The binder covered a largely nonpolar patch on a bacterial molybdopterin oxidoreductase, formed by a helix, a short strand and neighboring loops, with charged side chains around the rim. Every structure and outcome described here was computed rather than measured, with effects on binding judged from models of the complex.

Target sequence: MKRIMTCIECPQGCRLEIEADGARVISVSGNKCKRGAAYARQEIEAPMRTLTTAVLTRGLELKMLPVRSSKPIPKDKLFAAMAAVKLIVVTSPVHAGAVVAADFLGLGVDLLACRGLDKI

Starting design, a helical minibinder of 71 residues: SLKSRRMKNFLGNILKQRAKQLESKEEVDEFEELFLDVLDGMALELGISDKERQEAREEFKKMFNEIRKKL

Predicted complex (target, then binder):
């Protein structure tokens, strides 16, 4: 299977051509440095994404608190992540960066508040 | 397994916090349904065995029954 993507490792923006068999990279071309090939391999074999979403609040200034994962998580866990977020309700004031859920999904990452939020 | 313990710890912490907010048996029933659906999805995504998934479900069902008794 052939895929096309743009390398984001430097301002060059190399157009990468990837030959892959499912999640296994066979070859990468179009990169002008080793970082382009590594970027392509990561994106095909183990894509990672920072989770950005919101959790419910009760008794705070806003009904939803924006949150993010402390590190990127595997892309294939995002659906489970969004489901688990539904279990969380924040009822106490928080500062930006506060840990809303530790060891989120048991993945070794935390869910962090993107902003502070006070009581009504 | 380690994956199962981490899942149970994460979900257990959530249940501990949310239990303080549940005020009726209807609320407990609604939350339990969502909670167990999330548990099943996590078990699938984390590669947790069906045996360990079922054990975890039964452990949490007992906790929900204890919550109901206090209402």
């Amino acid at each position: 299977m052939k895929r096309i993507m743009t390398c984001i490792e430097c301002p060059q923006g190399c157009r990468l051509e990837i030959e892959a068999d499912g999640a296994r990279v066979i070859s990468v071309s179009g990169n002008k440095c080793k970082r382009g090939a590594a970027y392509a391999r990561q994106e095909i074999e183990a894509p990672m994404r920072t989770l950005t979403t919101a959790v419910l609040t009760r008794g705070l200034e806003l009904k939803m608190l924006p949150v993010r994962s402390s590190k990127p998580i595997p892309k294939d866990k995002l659906f489970a992540a969004m489901a688990a977020v539904k279990l969380i309700v924040v009822t106490s004031p928080v500062h930006a960066g506060a840990v809303v859920a530790a060891d989120f999904l048991g993945l070794g990452v935390d869910l962090l508040a993107c902003r502070g939020l006070d009581k009504i | 397994s380690l994956k199962s313990r981490r899942m149970k710890n994460f979900l257990g912490n959530i249940l501990k916090q949310r239990a303080k907010q549940l005020e009726s048996k209807e609320e407990v029933d609604e939350f339990e349904e969502l909670f167990l659906d999330v548990l099943d999805g996590m078990a699938l995504e984390l590669g947790i065995s069906d045996k360990e998934r079922q054990e975890a479900r039964e452990e949490f069902k007992k906790m929900f029954n204890e919550i109901r008794k206090k209402l």

The binder's first helix ran along the target's strand and the loop from Asp103 to Gly106, while its second lay against the target helix spanning Asp76 to Leu87. Each mutant was made from the running best, initially the starting design, and compared with it. Changes were carried forward only when a mutant ranked higher.

V38Y+E45Q ranked lower. The binder's Val38 had nestled against target Ala83, Ala84 and Leu87, and its Glu45 had rested on target Ala80. The mutant could not be placed reliably. Tyrosine may have been too bulky for the space valine filled, although the two changes were not separated.

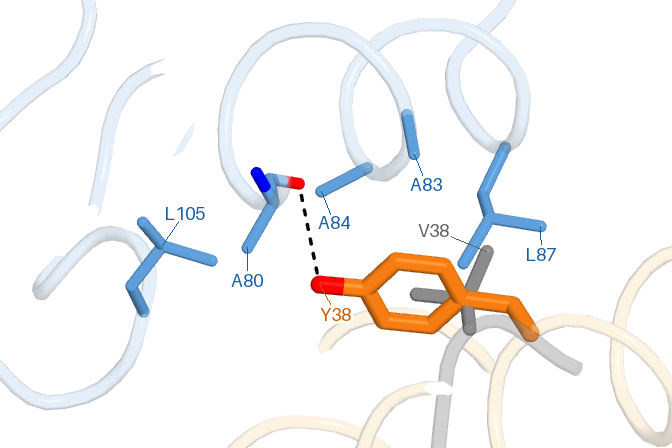
V38Y near target Ala83, Ala84 and Leu87, with the old side chain in gray, the new one in orange and target residues in blue. Dashes in these pictures mark polar contacts in a single prediction; only those that persist from model to model count as bonds in the text.

S4A+Q17K left the ranking about the same. Neither binder position had made a lasting contact. Afterward, Ala4 still made none and Lys17 only grazed target Val100. A backbone hydrogen bond appeared between binder Gln21 and target Arg58, without evident benefit.

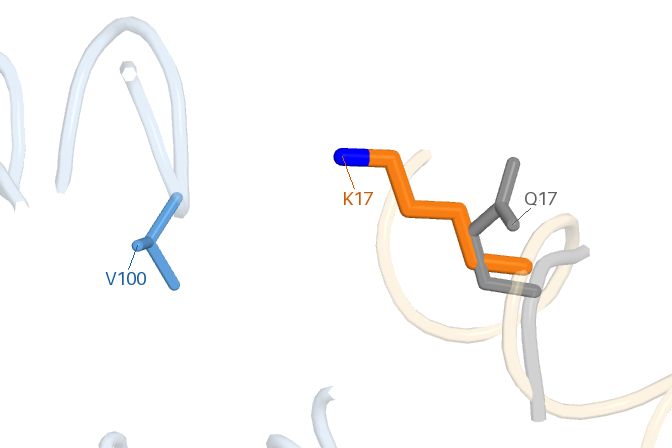
Q17K beside target Val100.

R6G+E45M was neither favored nor disfavored by the calculation. Binder Arg6 had formed a salt bridge with target Asp103 and a hydrogen bond to the backbone of target Gly106, whereas glycine merely brushed Gly106. Binder Met45 lay against target Lys77 and Ala80, removing a negative charge near target Asp76. Either the arginine's bonds were worth little, or the second change offset their loss.

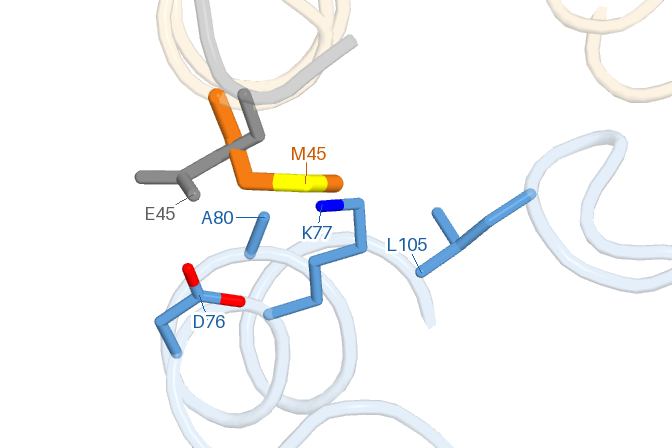
E45M with target Asp76, Lys77 and Ala80.

The calculation disfavored F10I. The binder's Phe10 had fitted against target Ala84, Phe104 and Leu105, bridging helix and loop, and with isoleucine no dependable arrangement emerged. Hydrophobicity alone was apparently insufficient here: a shorter, branched side chain probably could not cover the same surface as the flat ring.

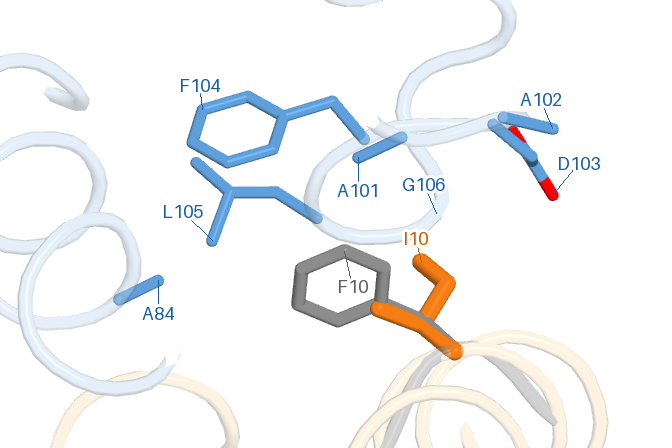
F10I laid onto the earlier design's pose, near target Ala84, Phe104 and Leu105.

R6Q+F35M ranked below the running best. It removed both binder Arg6, the partner of target Asp103, and the ring of binder Phe35, which had pressed on target Leu87. The resulting complex was uncertain. Since an earlier mutant had tolerated losing Arg6, the exchange of a rigid ring for flexible methionine was a plausible but unproven cause.

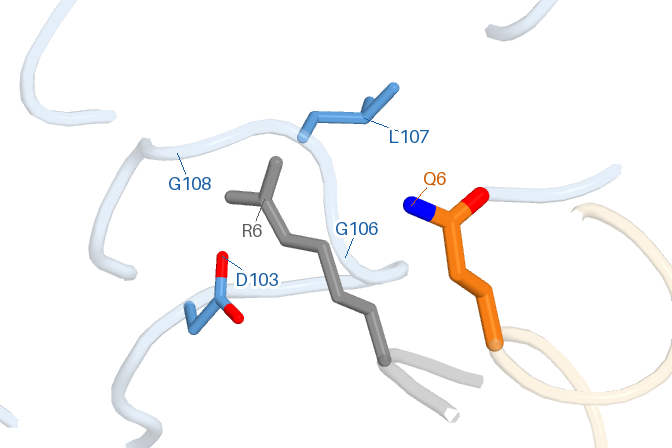
R6Q near target Asp103 and Gly106.

R6V+Q21Y was disfavored as well. These binder positions lay toward opposite ends of the first helix, Arg6 by target Asp103 and Gln21 against target Thr91. The model offered no trustworthy new contacts. Valine's modest helix propensity or tyrosine's bulk could each have contributed.

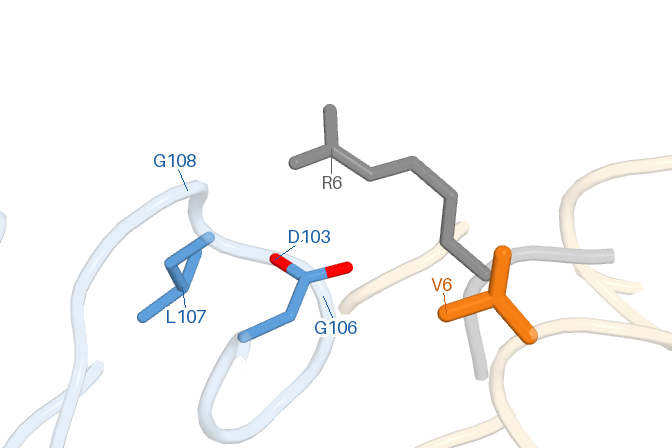
R6V beside the target loop containing Asp103 and Gly106.

With R6F+R18H, the design ranked far lower. Binder Arg18 had leaned on target Val89 despite the nearby positive charge of target Arg58. Histidine would ease that repulsion, yet the mutant, which also lacked the Arg6 salt bridge, found no convincing position. Arginine's long hydrocarbon stem may have supplied packing that outweighed its awkward charge.

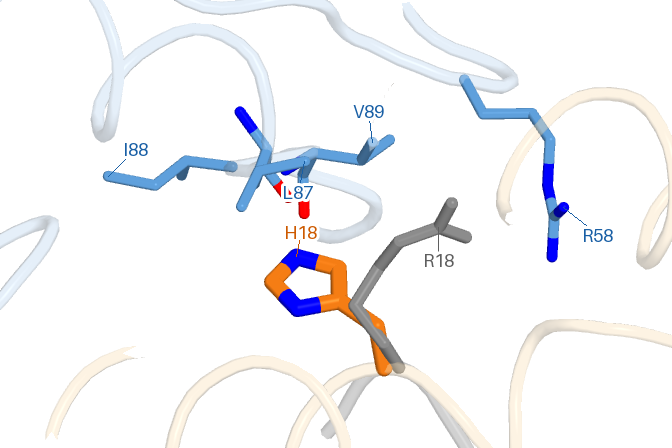
R18H with target Arg58, Leu87, Ile88 and Val89.

K3P made little difference to the ranking. Binder position 3 had no stable contact with the target as either lysine or proline. Proline usually disrupts helices, but it is often tolerated in the first turn, where its missing amide hydrogen is not needed, and that probably applied here.

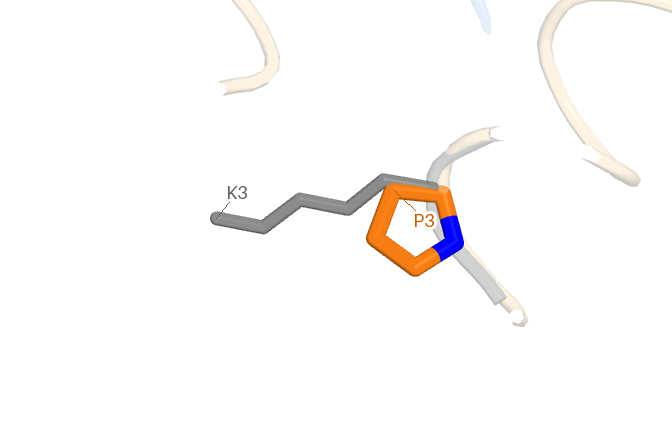
K3P, with no target residue close enough to be drawn.

L11E+F31N was strongly disfavored by the calculation. Binder Phe31 had sat against target Leu87, which binder Leu11 also touched lightly. With both made polar, the binder's placement became unreliable. Burying a carboxylate or an amide beside leucine costs hydrogen bonds to water and offers none in return, a likely source of the decline.

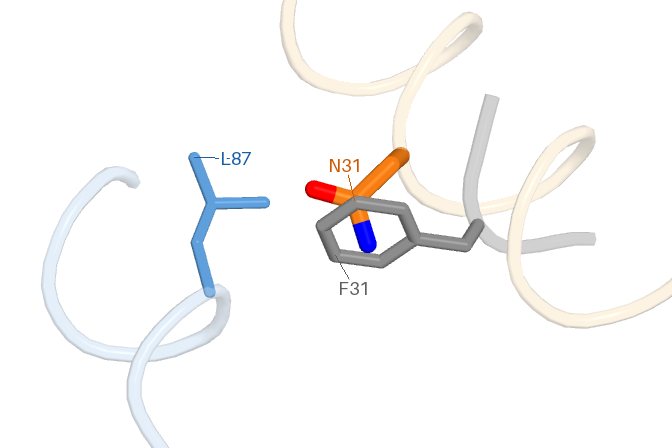
F31N laid onto the earlier design's pose, beside target Leu87.

I14L+R18N also ranked far lower. Binder Ile14 and Arg18, a helical turn apart, had covered target Leu87 and Val89 respectively, and the mutant gave no credible complex. Leucine has isoleucine's size but branches differently, while asparagine is much shorter than arginine, so either change could have loosened the fit.

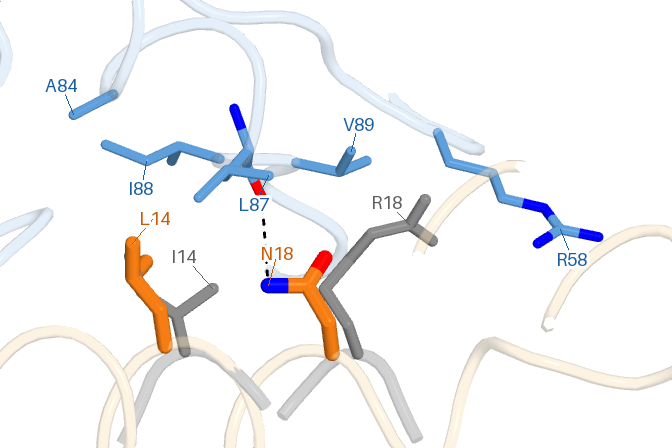
I14L+R18N near target Arg58, Leu87 and Val89.

The calculation heavily disfavored F10M+R18Y. The binder gave up the ring that had met target Ala84, Phe104 and Leu105, together with the arginine over target Val89, and its new contacts could not be established. The result agreed with F10I in suggesting a need for phenylalanine, though the share due to each change remained unknown.

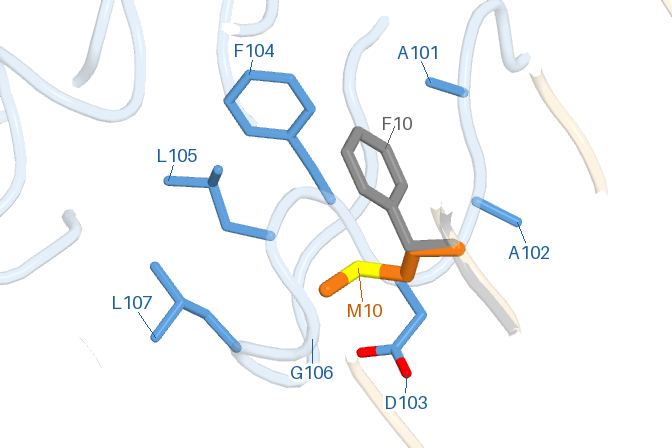
F10M laid onto the earlier design's pose, by the target loop containing Phe104 and Leu105.

L44E ranked about level with the running best. Neither side chain at this position in the binder's second helix engaged the target. Elsewhere, binder Glu45 gained contact with target Lys77, and binder Arg6 lost its hydrogen bond to target Gly106. A new charge seemed acceptable outside the contact surface.

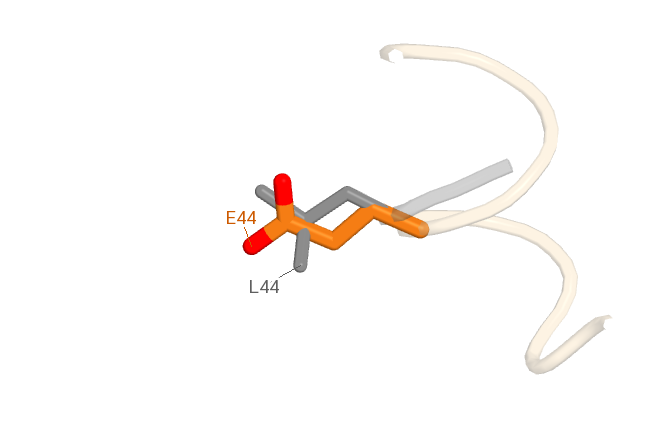
L44E, with no target residue near enough to show.

For K62E, the ranking was essentially unchanged. The position lay in the binder's third helix and had no persistent target contact before or after, which probably explained why even a charge reversal mattered so little.

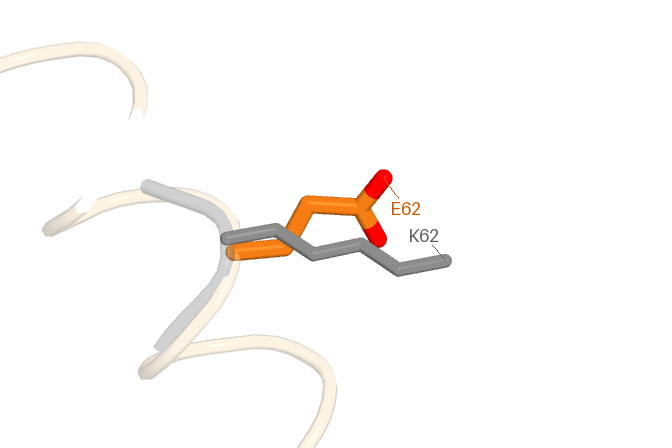
K62E, with no target residue within drawing range.

R6S+R18Y ranked much lower. The binder's arginines had reached target Asp103 and Val89 respectively, and without them the model settled on no clear binding mode. Replacement of Arg18 had now accompanied a large drop with several different partner changes. That pattern implicated Arg18, although it had not been changed alone.

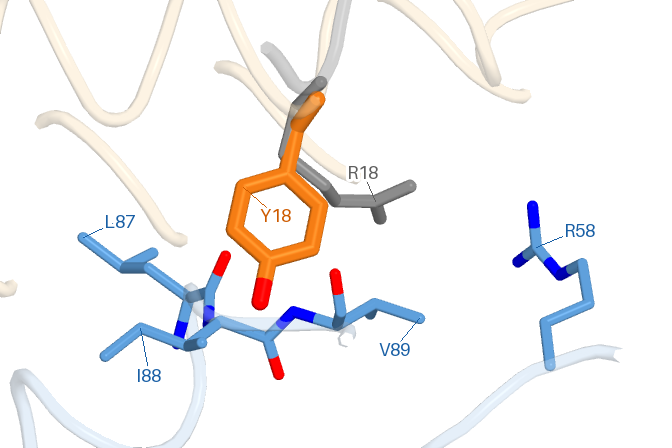
R18Y laid onto the earlier design's pose, near target Arg58 and Val89.

Q21D was disfavored by the calculation. Binder Gln21 had rested against target Thr91, and the aspartate mutant could not be positioned with confidence. A negative charge might have seemed a good match for nearby target Arg58, but aspartate is shorter, lacks an amide to donate hydrogen bonds and suits helices poorly. Any of these could have outweighed the attraction.

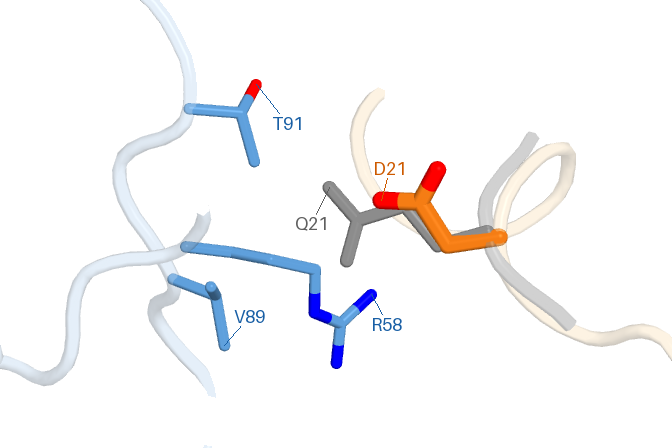
Q21D laid onto the earlier design's pose, with target Arg58, Val89 and Thr91.

L46F ranked far higher and became the running best. Binder Leu46, in the second helix, had contacted only target Lys77. Phenylalanine kept that contact and also reached target Leu105 and Leu107, suggesting that the larger ring filled a nonpolar space between helix and loop. Next to it, binder Glu45 gained packing against target Lys77 and Phe79 and a hydrogen bond to the backbone of target Ala80. Meanwhile, binder Arg6 lost its contacts with target Asp103 and Gly106, so the large predicted gain did not require that salt bridge.

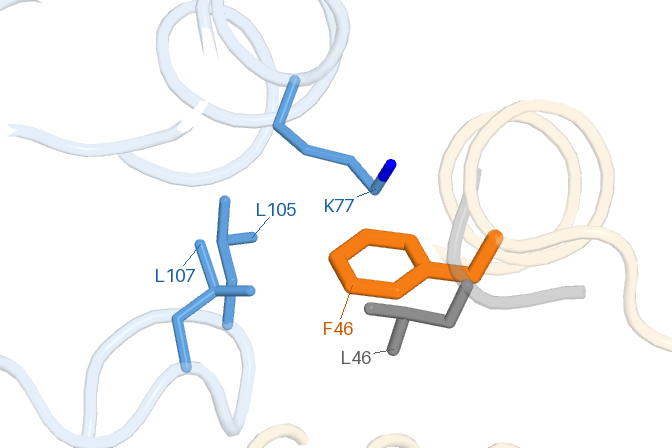
L46F among target Lys77, Leu105 and Leu107.

K3P+E45K, added to L46F, was favored by the calculation, and both changes joined the running best. Binder Pro3 remained out of contact. Binder Lys45 kept only the packing on target Ala80, giving up glutamate's hydrogen bonds and its contacts with target Lys77 and Phe79, so the contacts did not explain the gain. Because K3P alone had been neutral in the starting design, E45K was the likelier contributor, perhaps through a better charge match with target Asp76.

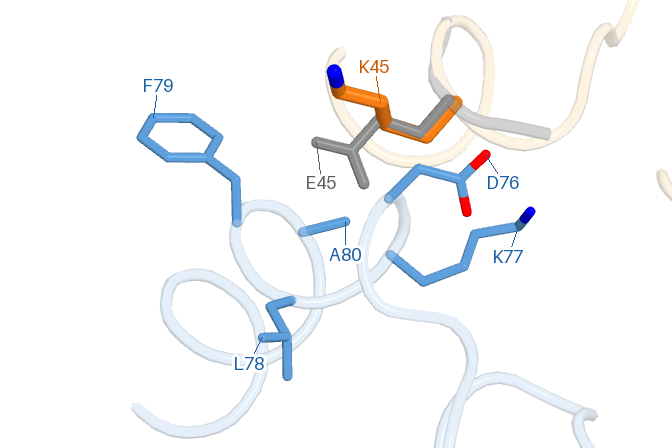
E45K near target Asp76, Lys77, Phe79 and Ala80.

L11Q ranked lower than this new running best. Leucine and glutamine at binder position 11 both just skimmed target Leu87, leaving no contact difference to account for the result. Together with L11E+F31N, it suggested that this position needed to stay nonpolar, possibly to support the packing of the binder's own helices.

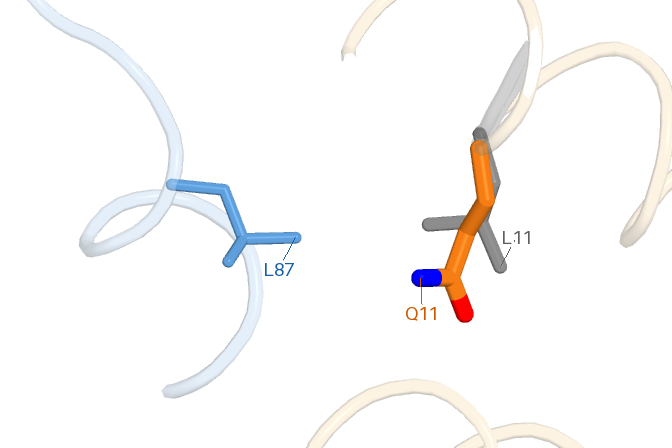
L11Q beside target Leu87.

R18V+Q21F was sharply disfavored. In the running best, binder Gln21 touched target Thr91, made a backbone hydrogen bond with target Arg58 and bonded to the backbone of target Val89, on which binder Arg18 still lay. The mutant's position was unresolved. Phenylalanine's side chain cannot replace an amide's hydrogen bonds, and valine lacks arginine's reach, so both changes may have hurt.

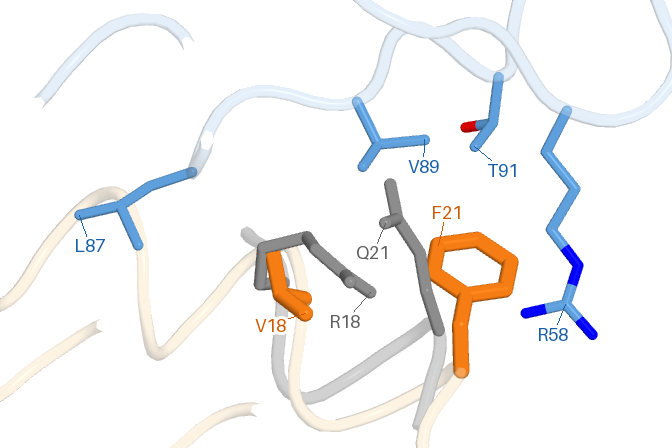
R18V+Q21F with target Arg58, Val89 and Thr91.

The best design overall carried K3P+E45K+L46F. It ranked far higher than the starting design, and its interface was predicted with confidence.

Final sequence: SLPSRRMKNFLGNILKQRAKQLESKEEVDEFEELFLDVLDGMALKFGISDKERQEAREEFKKMFNEIRKKL

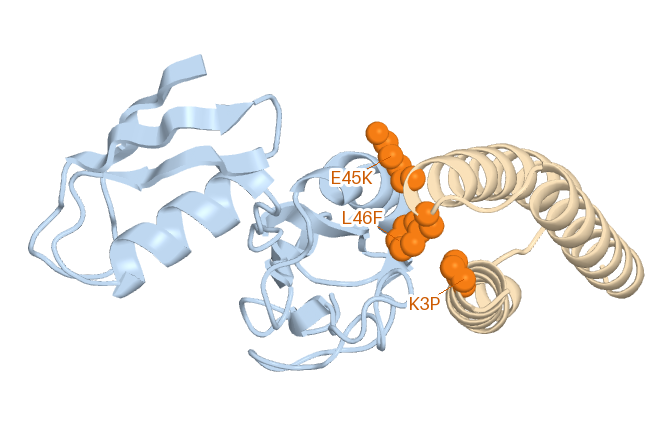
The whole final complex, with the target in pale blue, the binder in pale orange and the side chains changed by K3P+E45K+L46F as orange spheres.

On this target, the predictions favored a closely fitted hydrophobic face. Binder Ile14, Phe31, Leu34, Phe35 and Val38 surrounded target Leu87, while binder Phe10, Met42 and Phe46 gathered around target Leu105. The clearest preferences were for phenylalanine at binder positions 10 and 46, where single changes showed it outranking a smaller aliphatic side chain. At one edge, the predictions favored keeping the binder's long Arg18 and hydrogen-bonding Gln21 by target Val89 and Thr91, although the case for Arg18 rested on paired changes. At the other, they appeared to prefer lysine at binder position 45, by target Ala80.

The changes to avoid, by the same predictions, were polar residues at binder position 11 and probably 31, aspartate at 21, replacement of Phe10 or Arg18, and possibly bulky rings at 21 or 38. The binder's Arg6 salt bridge was dispensable once Phe46 was present, and binder positions 3, 4, 17, 44 and 62, which had little or no target contact, accepted the changes tried without a clear gain or loss.